Substitutions in a nanobody against an anti-sigma factor antagonist

The surface covered by this binder lay near the amino terminus of the target, an anti-sigma factor antagonist from a Phycisphaerae bacterium. It took in one helix, parts of neighbouring strands and several loops, and it mixed greasy side chains with amides and acids. The binder was a nanobody of 113 residues, numbered here sequentially rather than by an antibody scheme. None of the designs was made or assayed, so every structure and outcome below was computed.

Target sequence: MNLQDYENENGPVKRIEIDGEKATVTLSNDIDMDCSPDVRVALQVLIQRKIPVIHIDLREVPHMDSSGLATLIEALQRIKRYKGKLVLYGLQNRVKSVFEIAKLTDIFEIK

Starting nanobody: DVQLVESGGGLVQPGGSLRLSCAASESISIRDVLAWYRQGPGEQRELVAVITSFGLTIYADSVKGRFTISRDNAKNMVYLLMSNLRPEDTAVYYCNRYPYGPWGQGTQVTVSS

The predicted pose of the binder on its target:
Amino acid sequence: MNLQDYENENGPVKRIEIDGEKATVTLSNDIDMDCSPDVRVALQVLIQRKIPVIHIDLREVPHMDSSGLATLIEALQRIKRYKGKLVLYGLQNRVKSVFEIAKLTDIFEIK
Amino acid sequence: DVQLVESGGGLVQPGGSLRLSCAASESISIRDVLAWYRQGPGEQRELVAVITSFGLTIYADSVKGRFTISRDNAKNMVYLLMSNLRPEDTAVYYCNRYPYGPWGQGTQVTVSS
Repeated sequence: MNLQDYENENGPVKRIEIDGEKATVTLSNDIDMDCSPDVRVALQVLIQRKIPVIHIDLREVPHMDSSGLATLIEALQRIKRYKGKLVLYGLQNRVKSVFEIAKLTDIFEIK
Repeated sequence: DVQLVESGGGLVQPGGSLRLSCAASESISIRDVLAWYRQGPGEQRELVAVITSFGLTIYADSVKGRFTISRDNAKNMVYLLMSNLRPEDTAVYYCNRYPYGPWGQGTQVTVSS
């Protein structure tokens, strides 16, 4: 399966940009049980291609629940298996607090 | 269990077009990721296209730019618009939930002169 650059202003996966060895996934909306499957599919394709560096832009994500967290944890575990790197950036304060409560701030590379 | 029934296959010449349809027996959930697969003669079944409820689409390299997947949740339908068909697209095409599913009968697409 192959992703090209992707853009959808109305969905939880707003944009996917692939530039050689780096991919950037821009997320939007609350990342919950309804939206997590879209995020999982986007990440799964990048992981299957063994993209060396995957950035997830969370600047437009106001909330994330346990299904969103589980999706990111699963992705990190799979990425580490091929020595890839996952970077999260732009966490809003509410999402950052969720990561802190779940003890995830030291597990992810957050910028 | 949701039953997914494929239709719209047929015989078409190279360069031609077909639209496949997939009808669900029950409502398709907003959480369902839907897909088209195909299996050519003597080949293993392969994933052709994926669509999420919010419209993320993903295509196999072999069909990219020629095939379009779409869904209509109100009608419980998934479609595959195939254009510029080639003999190597000859296969039984299946619709299912990604990545799971018991398989239905599929719909035969034959691309031949």

Each variant was built on the current lead and compared with it, and its substitutions were carried forward only if it became the new lead. The starting nanobody had no reliably predicted position on the target, so its residues had no contacts that could be assigned.

The first variant changed leucine 56 to asparagine in the binder's CDR2, one of its three variable loops. Predicted affinity was lower. A small amide had replaced a greasy side chain, but the binder's placement remained uncertain and offered no structural explanation.

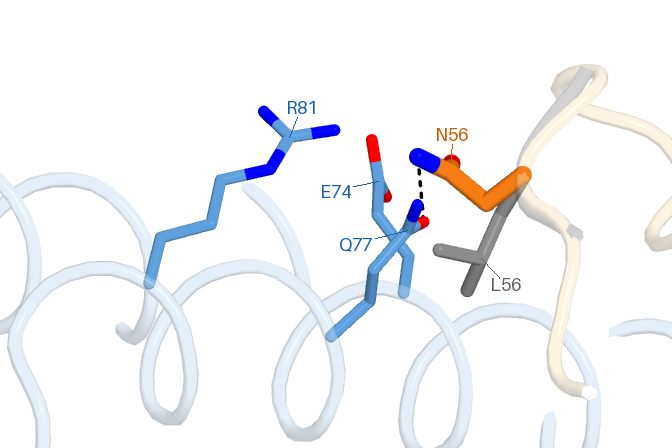
Leucine 56 to asparagine, with the old binder laid onto the new pose, the old side chain in gray, the new one in orange and target Glu74, Gln77 and Arg81 in blue. The close-ups each come from a single predicted structure, whose polar contacts are dashed; the discussion ignores those that don't recur across predictions.

Another variant changed the same leucine 56 to proline. It was expected to be a weaker binder and had no dependable pose. Proline restricts the backbone and removes a hydrogen-bond donor, either of which might have disturbed the loop.

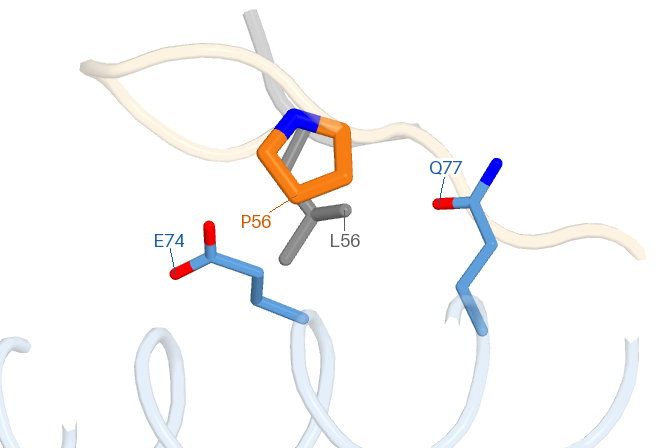
Leucine 56 to proline near target Glu74 and Gln77, with the old binder laid onto the new pose.

Threonine 57 to isoleucine in CDR2 was then paired with tyrosine 98 to asparagine in CDR3. Together they were computed to be unfavorable. One added greasy surface and the other removed an aromatic ring, but their effects could not be separated, and the binding mode stayed unresolved.

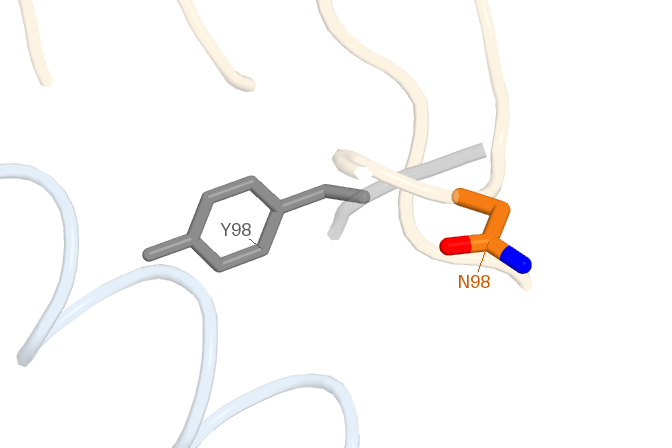
Tyrosine 98 to asparagine, with the old binder laid onto the new pose and no target residue close enough to be drawn.

The next variant combined isoleucine 30 to methionine in CDR1 with isoleucine 58 to glutamate in CDR2. It was predicted to bind worse. Two branched hydrocarbons had given way to flexible side chains, one of them charged, and no trustworthy complex emerged to show which mattered.

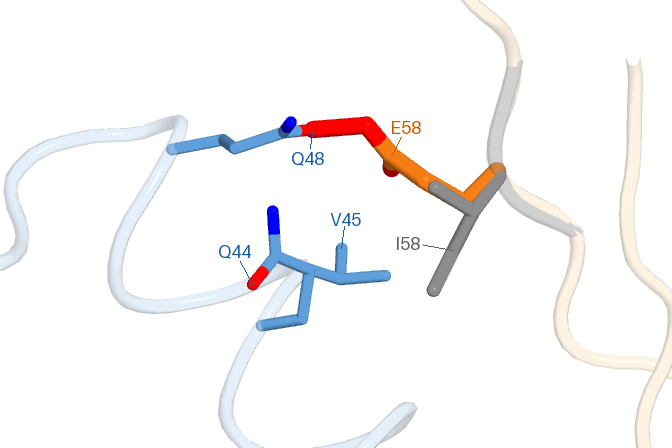
Isoleucine 58 to glutamate near target Gln44, Val45 and Gln48, with the old binder laid onto the new pose.

Isoleucine 30 to leucine came with phenylalanine 54 to methionine in CDR2. Predicted affinity was lower for the pair. Both positions stayed hydrophobic while changing shape, and the binder again lacked a settled position.

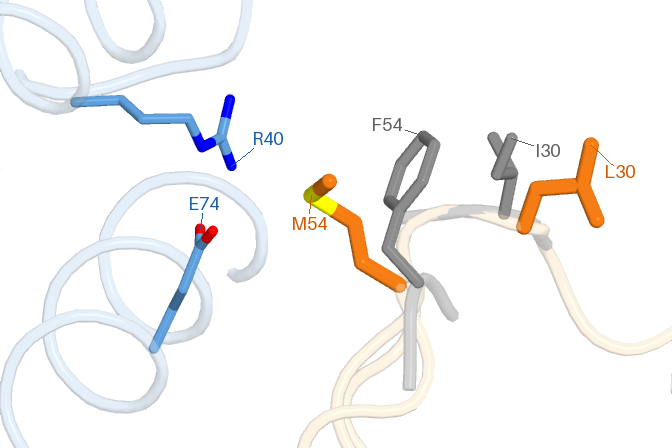
Phenylalanine 54 to methionine and isoleucine 30 to leucine, with target Arg40 and Glu74 drawn and the old binder laid onto the new pose.

Two CDR2 substitutions followed, threonine 52 to isoleucine and threonine 57 to tyrosine. This variant was expected to be a weaker binder. It had traded small polar residues for bulkier ones, but its pose was too doubtful to reveal a cause.

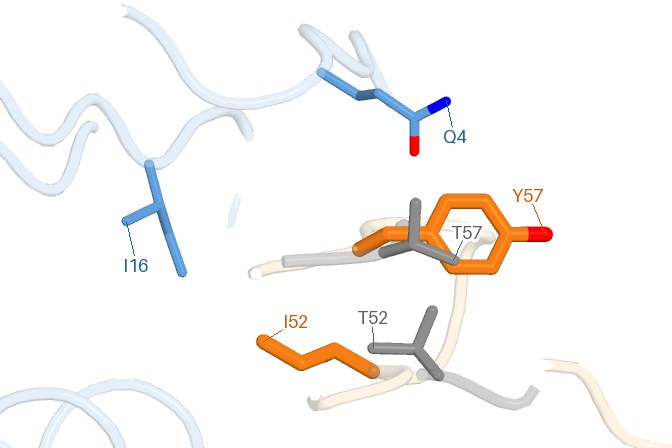
Threonine 52 to isoleucine and threonine 57 to tyrosine, with target Gln4 and Ile16 drawn and the old binder laid onto the new pose.

In the same loop, glycine 55 to phenylalanine was combined with isoleucine 58 to threonine. The combination was computed to be unfavorable, and no reliable interface appeared. Losing a glycine can strain a turn and threonine is more polar than isoleucine, though neither effect was isolated. The starting nanobody remained the current lead.

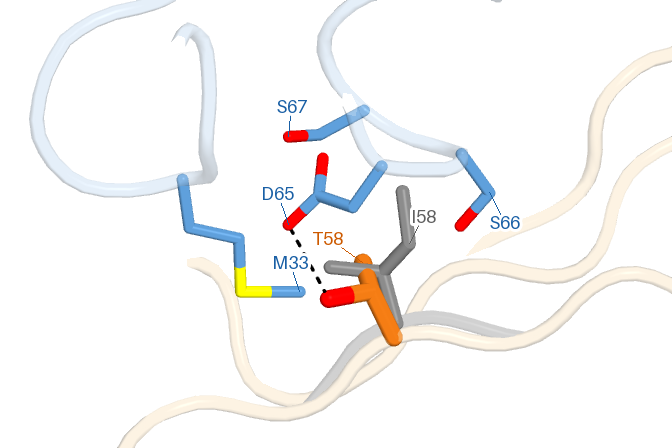
Isoleucine 58 to threonine near target Met33, Asp65, Ser66 and Ser67, with the old binder laid onto the new pose.

Isoleucine 58 to valine, made alone, shortened that side chain by one carbon. The variant was predicted to bind far better and became the current lead. The nanobody now took up a well-defined position, with its Val58 resting against target Met1 and Val45. A compact, nonpolar side chain probably suited the space between those greasy partners, which was consistent with the poorer showing of the variants carrying glutamate or threonine there. Without a reliable earlier pose, however, it was unclear why one carbon mattered so much.

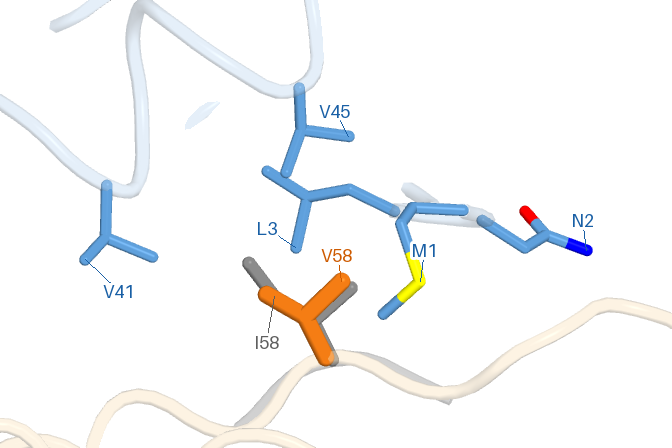
Isoleucine 58 to valine among target Met1, Asn2, Leu3, Val41 and Val45.

On this lead, valine 33 to proline in CDR1 was paired with leucine 56 to isoleucine. Binder Val33 had lain against Pro37 and Val41 of the target helix, and binder Leu56 against target Tyr6, Val41 and Ala42. Predicted affinity was much lower, and the defined pose was lost. Both substitutions reshaped the hydrophobic cover around target Val41, so either or both could have been responsible.

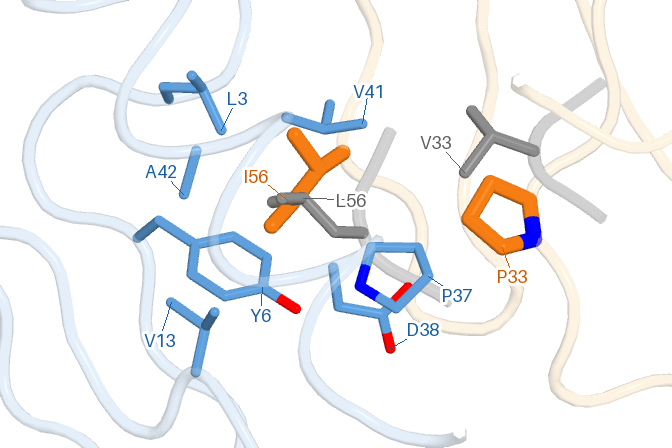
Leucine 56 to isoleucine and valine 33 to proline, with target Tyr6, Pro37, Val41 and Ala42 among the residues drawn.

Phenylalanine 54 to tyrosine added a hydroxyl to a ring that had touched target Pro12, Cys35 and Asp38, at a position with a backbone hydrogen bond to target Asn8. The substitution was computed to be unfavorable. Tyrosine kept all of these interactions and also reached target Gly11, so the contacts did not explain the decline. Its hydroxyl found no hydrogen-bond partner on the target.

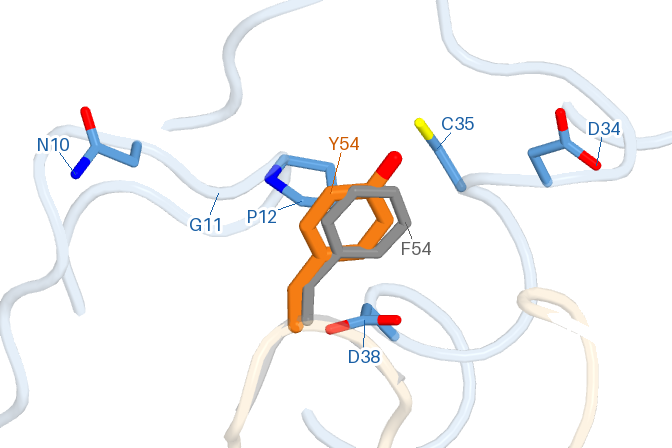
Phenylalanine 54 to tyrosine beside target Gly11, Pro12, Cys35 and Asp38.

Isoleucine 30 to valine trimmed a CDR1 residue that had only grazed target Asp34. This variant was expected to be a weaker binder. Valine made the same glancing contact, leaving no clear cause at the interface. The extra carbon of isoleucine may have helped support the loop itself.

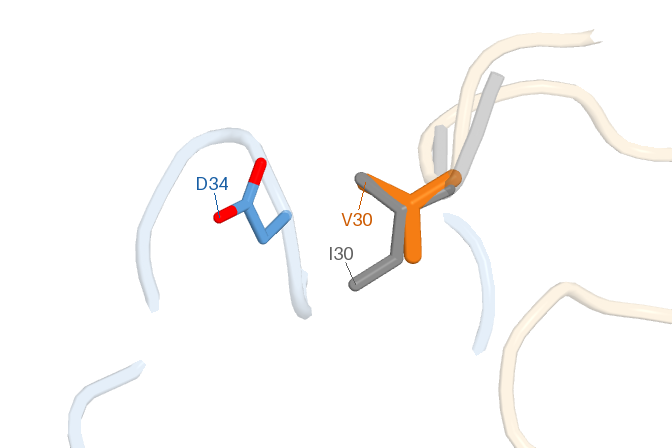
Isoleucine 30 to valine next to target Asp34.

Threonine 52 to isoleucine was next made on its own. The threonine had formed a hydrogen bond with target Asp38 while fitting against that residue and target Val41. The variant was predicted to bind much worse and could no longer be placed reliably. Isoleucine keeps the branched shape but is larger and has no hydroxyl, so it probably crowded the aspartate while depriving it of a partner.

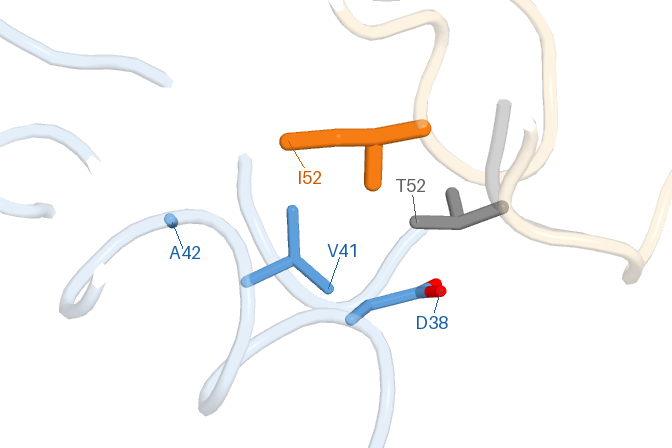
Threonine 52 to isoleucine near target Asp38, Val41 and Ala42.

Leucine 56 to tyrosine put an aromatic ring where the leucine had met target Tyr6, Val41 and Ala42. Predicted affinity was lower. The ring kept those partners and extended to target Ile16, but elsewhere binder Val33 lost touch with target Pro37, and binder Asp61 lost its hydrogen bond to target Asn2. The larger side chain seemed to have nudged the nanobody out of position, costing more than its added reach was worth.

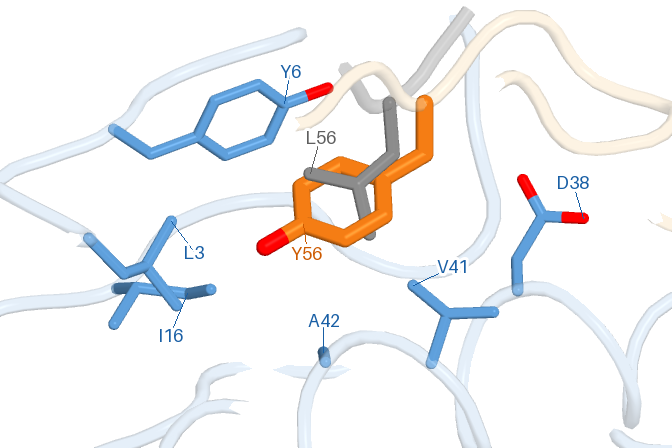
Leucine 56 to tyrosine with target Tyr6, Ile16, Val41 and Ala42 among the surrounding residues.

Arginine 31 to lysine exchanged one positive side chain for another in CDR1. The arginine had lain along target Met33 and Asp34 and formed a salt bridge with the latter. The substitution was computed to be strongly unfavorable, and the pose became uncertain. Charge alone was apparently insufficient. Arginine's flat guanidinium group reaches farther and can grip a carboxylate in ways that lysine's amine cannot.

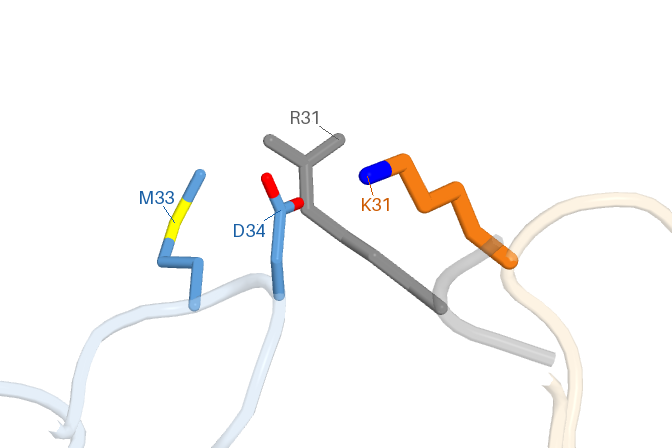
Arginine 31 to lysine beside target Met33 and Asp34, with the variant laid onto the earlier design's pose.

Serine 53 to alanine removed a hydroxyl from a CDR2 residue that had brushed target Asp34 and Asp38. The variant was expected to be a stronger binder and became the current lead, retaining Val58. Alanine only skimmed target Asp38, but the neighbouring binder residue, Phe54, gained a backbone hydrogen bond to that aspartate. The serine had made no hydrogen bond to the target, and shrinking it may have let the loop settle closer to the helix.

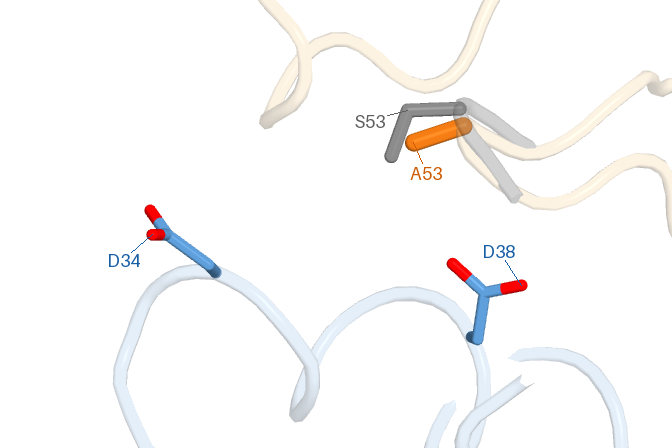
Serine 53 to alanine near target Asp34 and Asp38.

Alanine 53 to glycine was then combined with threonine 57 to arginine. The old residues had made only marginal contact, with target Asp38 and Leu3 respectively. Predicted affinity was far higher, and this variant became the current lead with both substitutions. The new residues touched the same partners just as lightly, and binder Val50 even lost its contact with target Val41, so the contacts did not account for the gain. Glycine may have eased the CDR2 turn, or arginine may have complemented the acidic residues of the target from a distance, but neither substitution was tried alone.

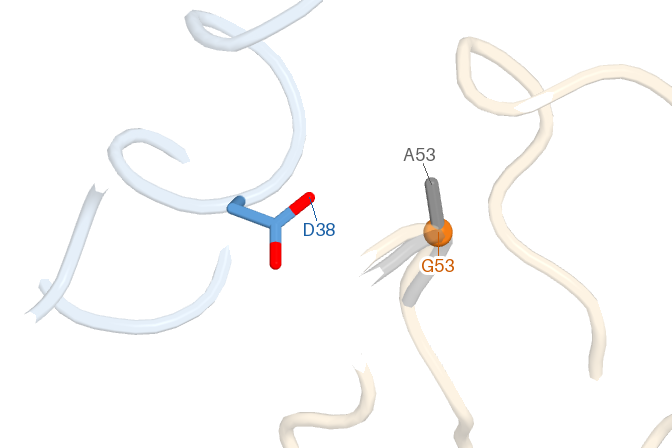
Alanine 53 to glycine next to target Asp38.

Phenylalanine 54 to tyrosine was made again in this new setting. Here the phenylalanine had covered target Gly11, Pro12, Cys35 and Asp38, with backbone hydrogen bonds to target Asn8 and Asp38. Predicted affinity was essentially unchanged, and the current lead was kept. Tyrosine reproduced every one of those interactions. Across the two settings, its hydroxyl appeared to be tolerated at best.

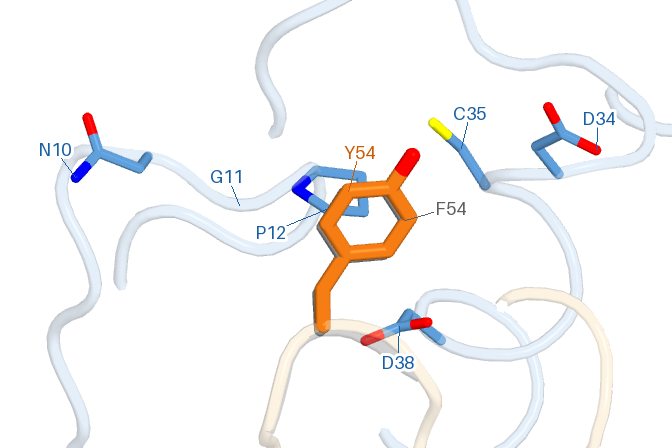
Phenylalanine 54 to tyrosine with target Asn10, Gly11, Pro12, Asp34, Cys35 and Asp38.

Phenylalanine 54 to methionine, which removed that same ring, was paired with tyrosine 59 to phenylalanine. Binder Tyr59 had been joined to target Asn2 by a hydrogen bond between their backbones. The variant was predicted to bind worse. Phe59 preserved that bond, as might be expected of an interaction that uses no side chain. Met54 kept its hold on target Pro12 and Asp38 and picked up Asp34, but it lost Gly11, Cys35 and the hydrogen bond to Asn8. These losses suggested that a flexible chain filled the site less well than a flat ring, although the substitution at position 59 could also have contributed.

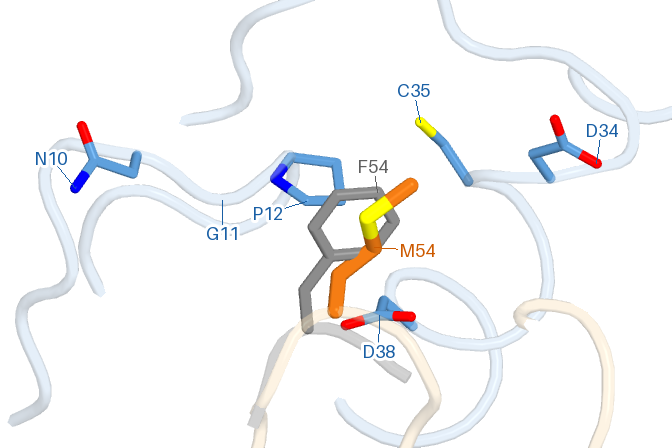
Phenylalanine 54 to methionine near target Gly11, Pro12, Asp34, Cys35 and Asp38.

Tyrosine 98 to phenylalanine took the hydroxyl off a CDR3 residue that had formed a hydrogen bond with target Gln44. This variant was expected to be a much weaker binder. The phenylalanine ring sat against target Val41 and Gln44, but the hydrogen bond was gone. Nonpolar contact seemed a poor replacement for a well-placed polar link to the helix.

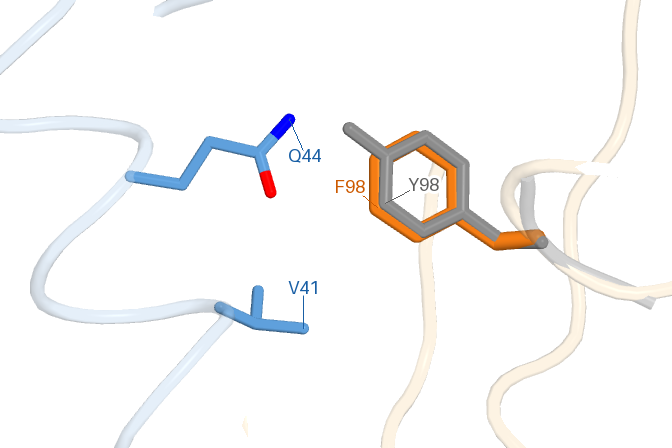
Tyrosine 98 to phenylalanine beside target Val41 and Gln44.

The best design overall carried isoleucine 58 to valine, serine 53 to glycine (by way of alanine) and threonine 57 to arginine. It had a confidently modelled interface and was predicted to bind far better than the starting nanobody.

Final nanobody: DVQLVESGGGLVQPGGSLRLSCAASESISIRDVLAWYRQGPGEQRELVAVITGFGLRVYADSVKGRFTISRDNAKNMVYLLMSNLRPEDTAVYYCNRYPYGPWGQGTQVTVSS

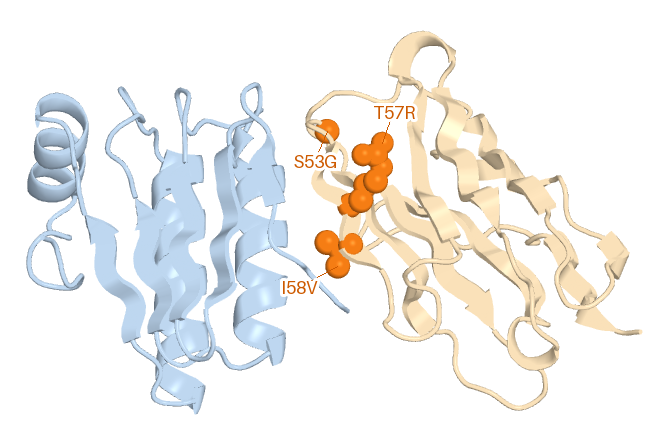
The whole final complex, with the target in pale blue, the binder in pale orange and the side chains that differ from the start as orange spheres.

Against this target, the predictions favored closely fitted nonpolar side chains on and beside the helix. Binder Val33 and Leu56 both covered target Val41, binder Val58 met target Met1 and Val45, and an aromatic ring at binder position 54, preferably phenylalanine, spanned target Gly11, Pro12, Cys35 and Asp38. They also favored specific polar partners: arginine at binder position 31 for target Asp34, threonine at 52 for target Asp38, and tyrosine at 98 for target Gln44. The target's amino terminus was held by binder Leu47 against Met1, Tyr59 and Asp61 bonded to Asn2, and Lys64 against Gln4, although the three framework residues among these were never varied.

The predictions further favored a very small residue at binder position 53, with glycine there and arginine at 57 supported only as a pair. They argued against replacing the polar partners, even with close relatives such as lysine for Arg31 or phenylalanine for Tyr98, against shortening Ile30, and against putting a bulky, polar or proline residue in place of Leu56. Reaching an additional target residue was not enough to raise predicted affinity, and the favored design combined a snug fit with intact hydrogen bonds and a salt bridge.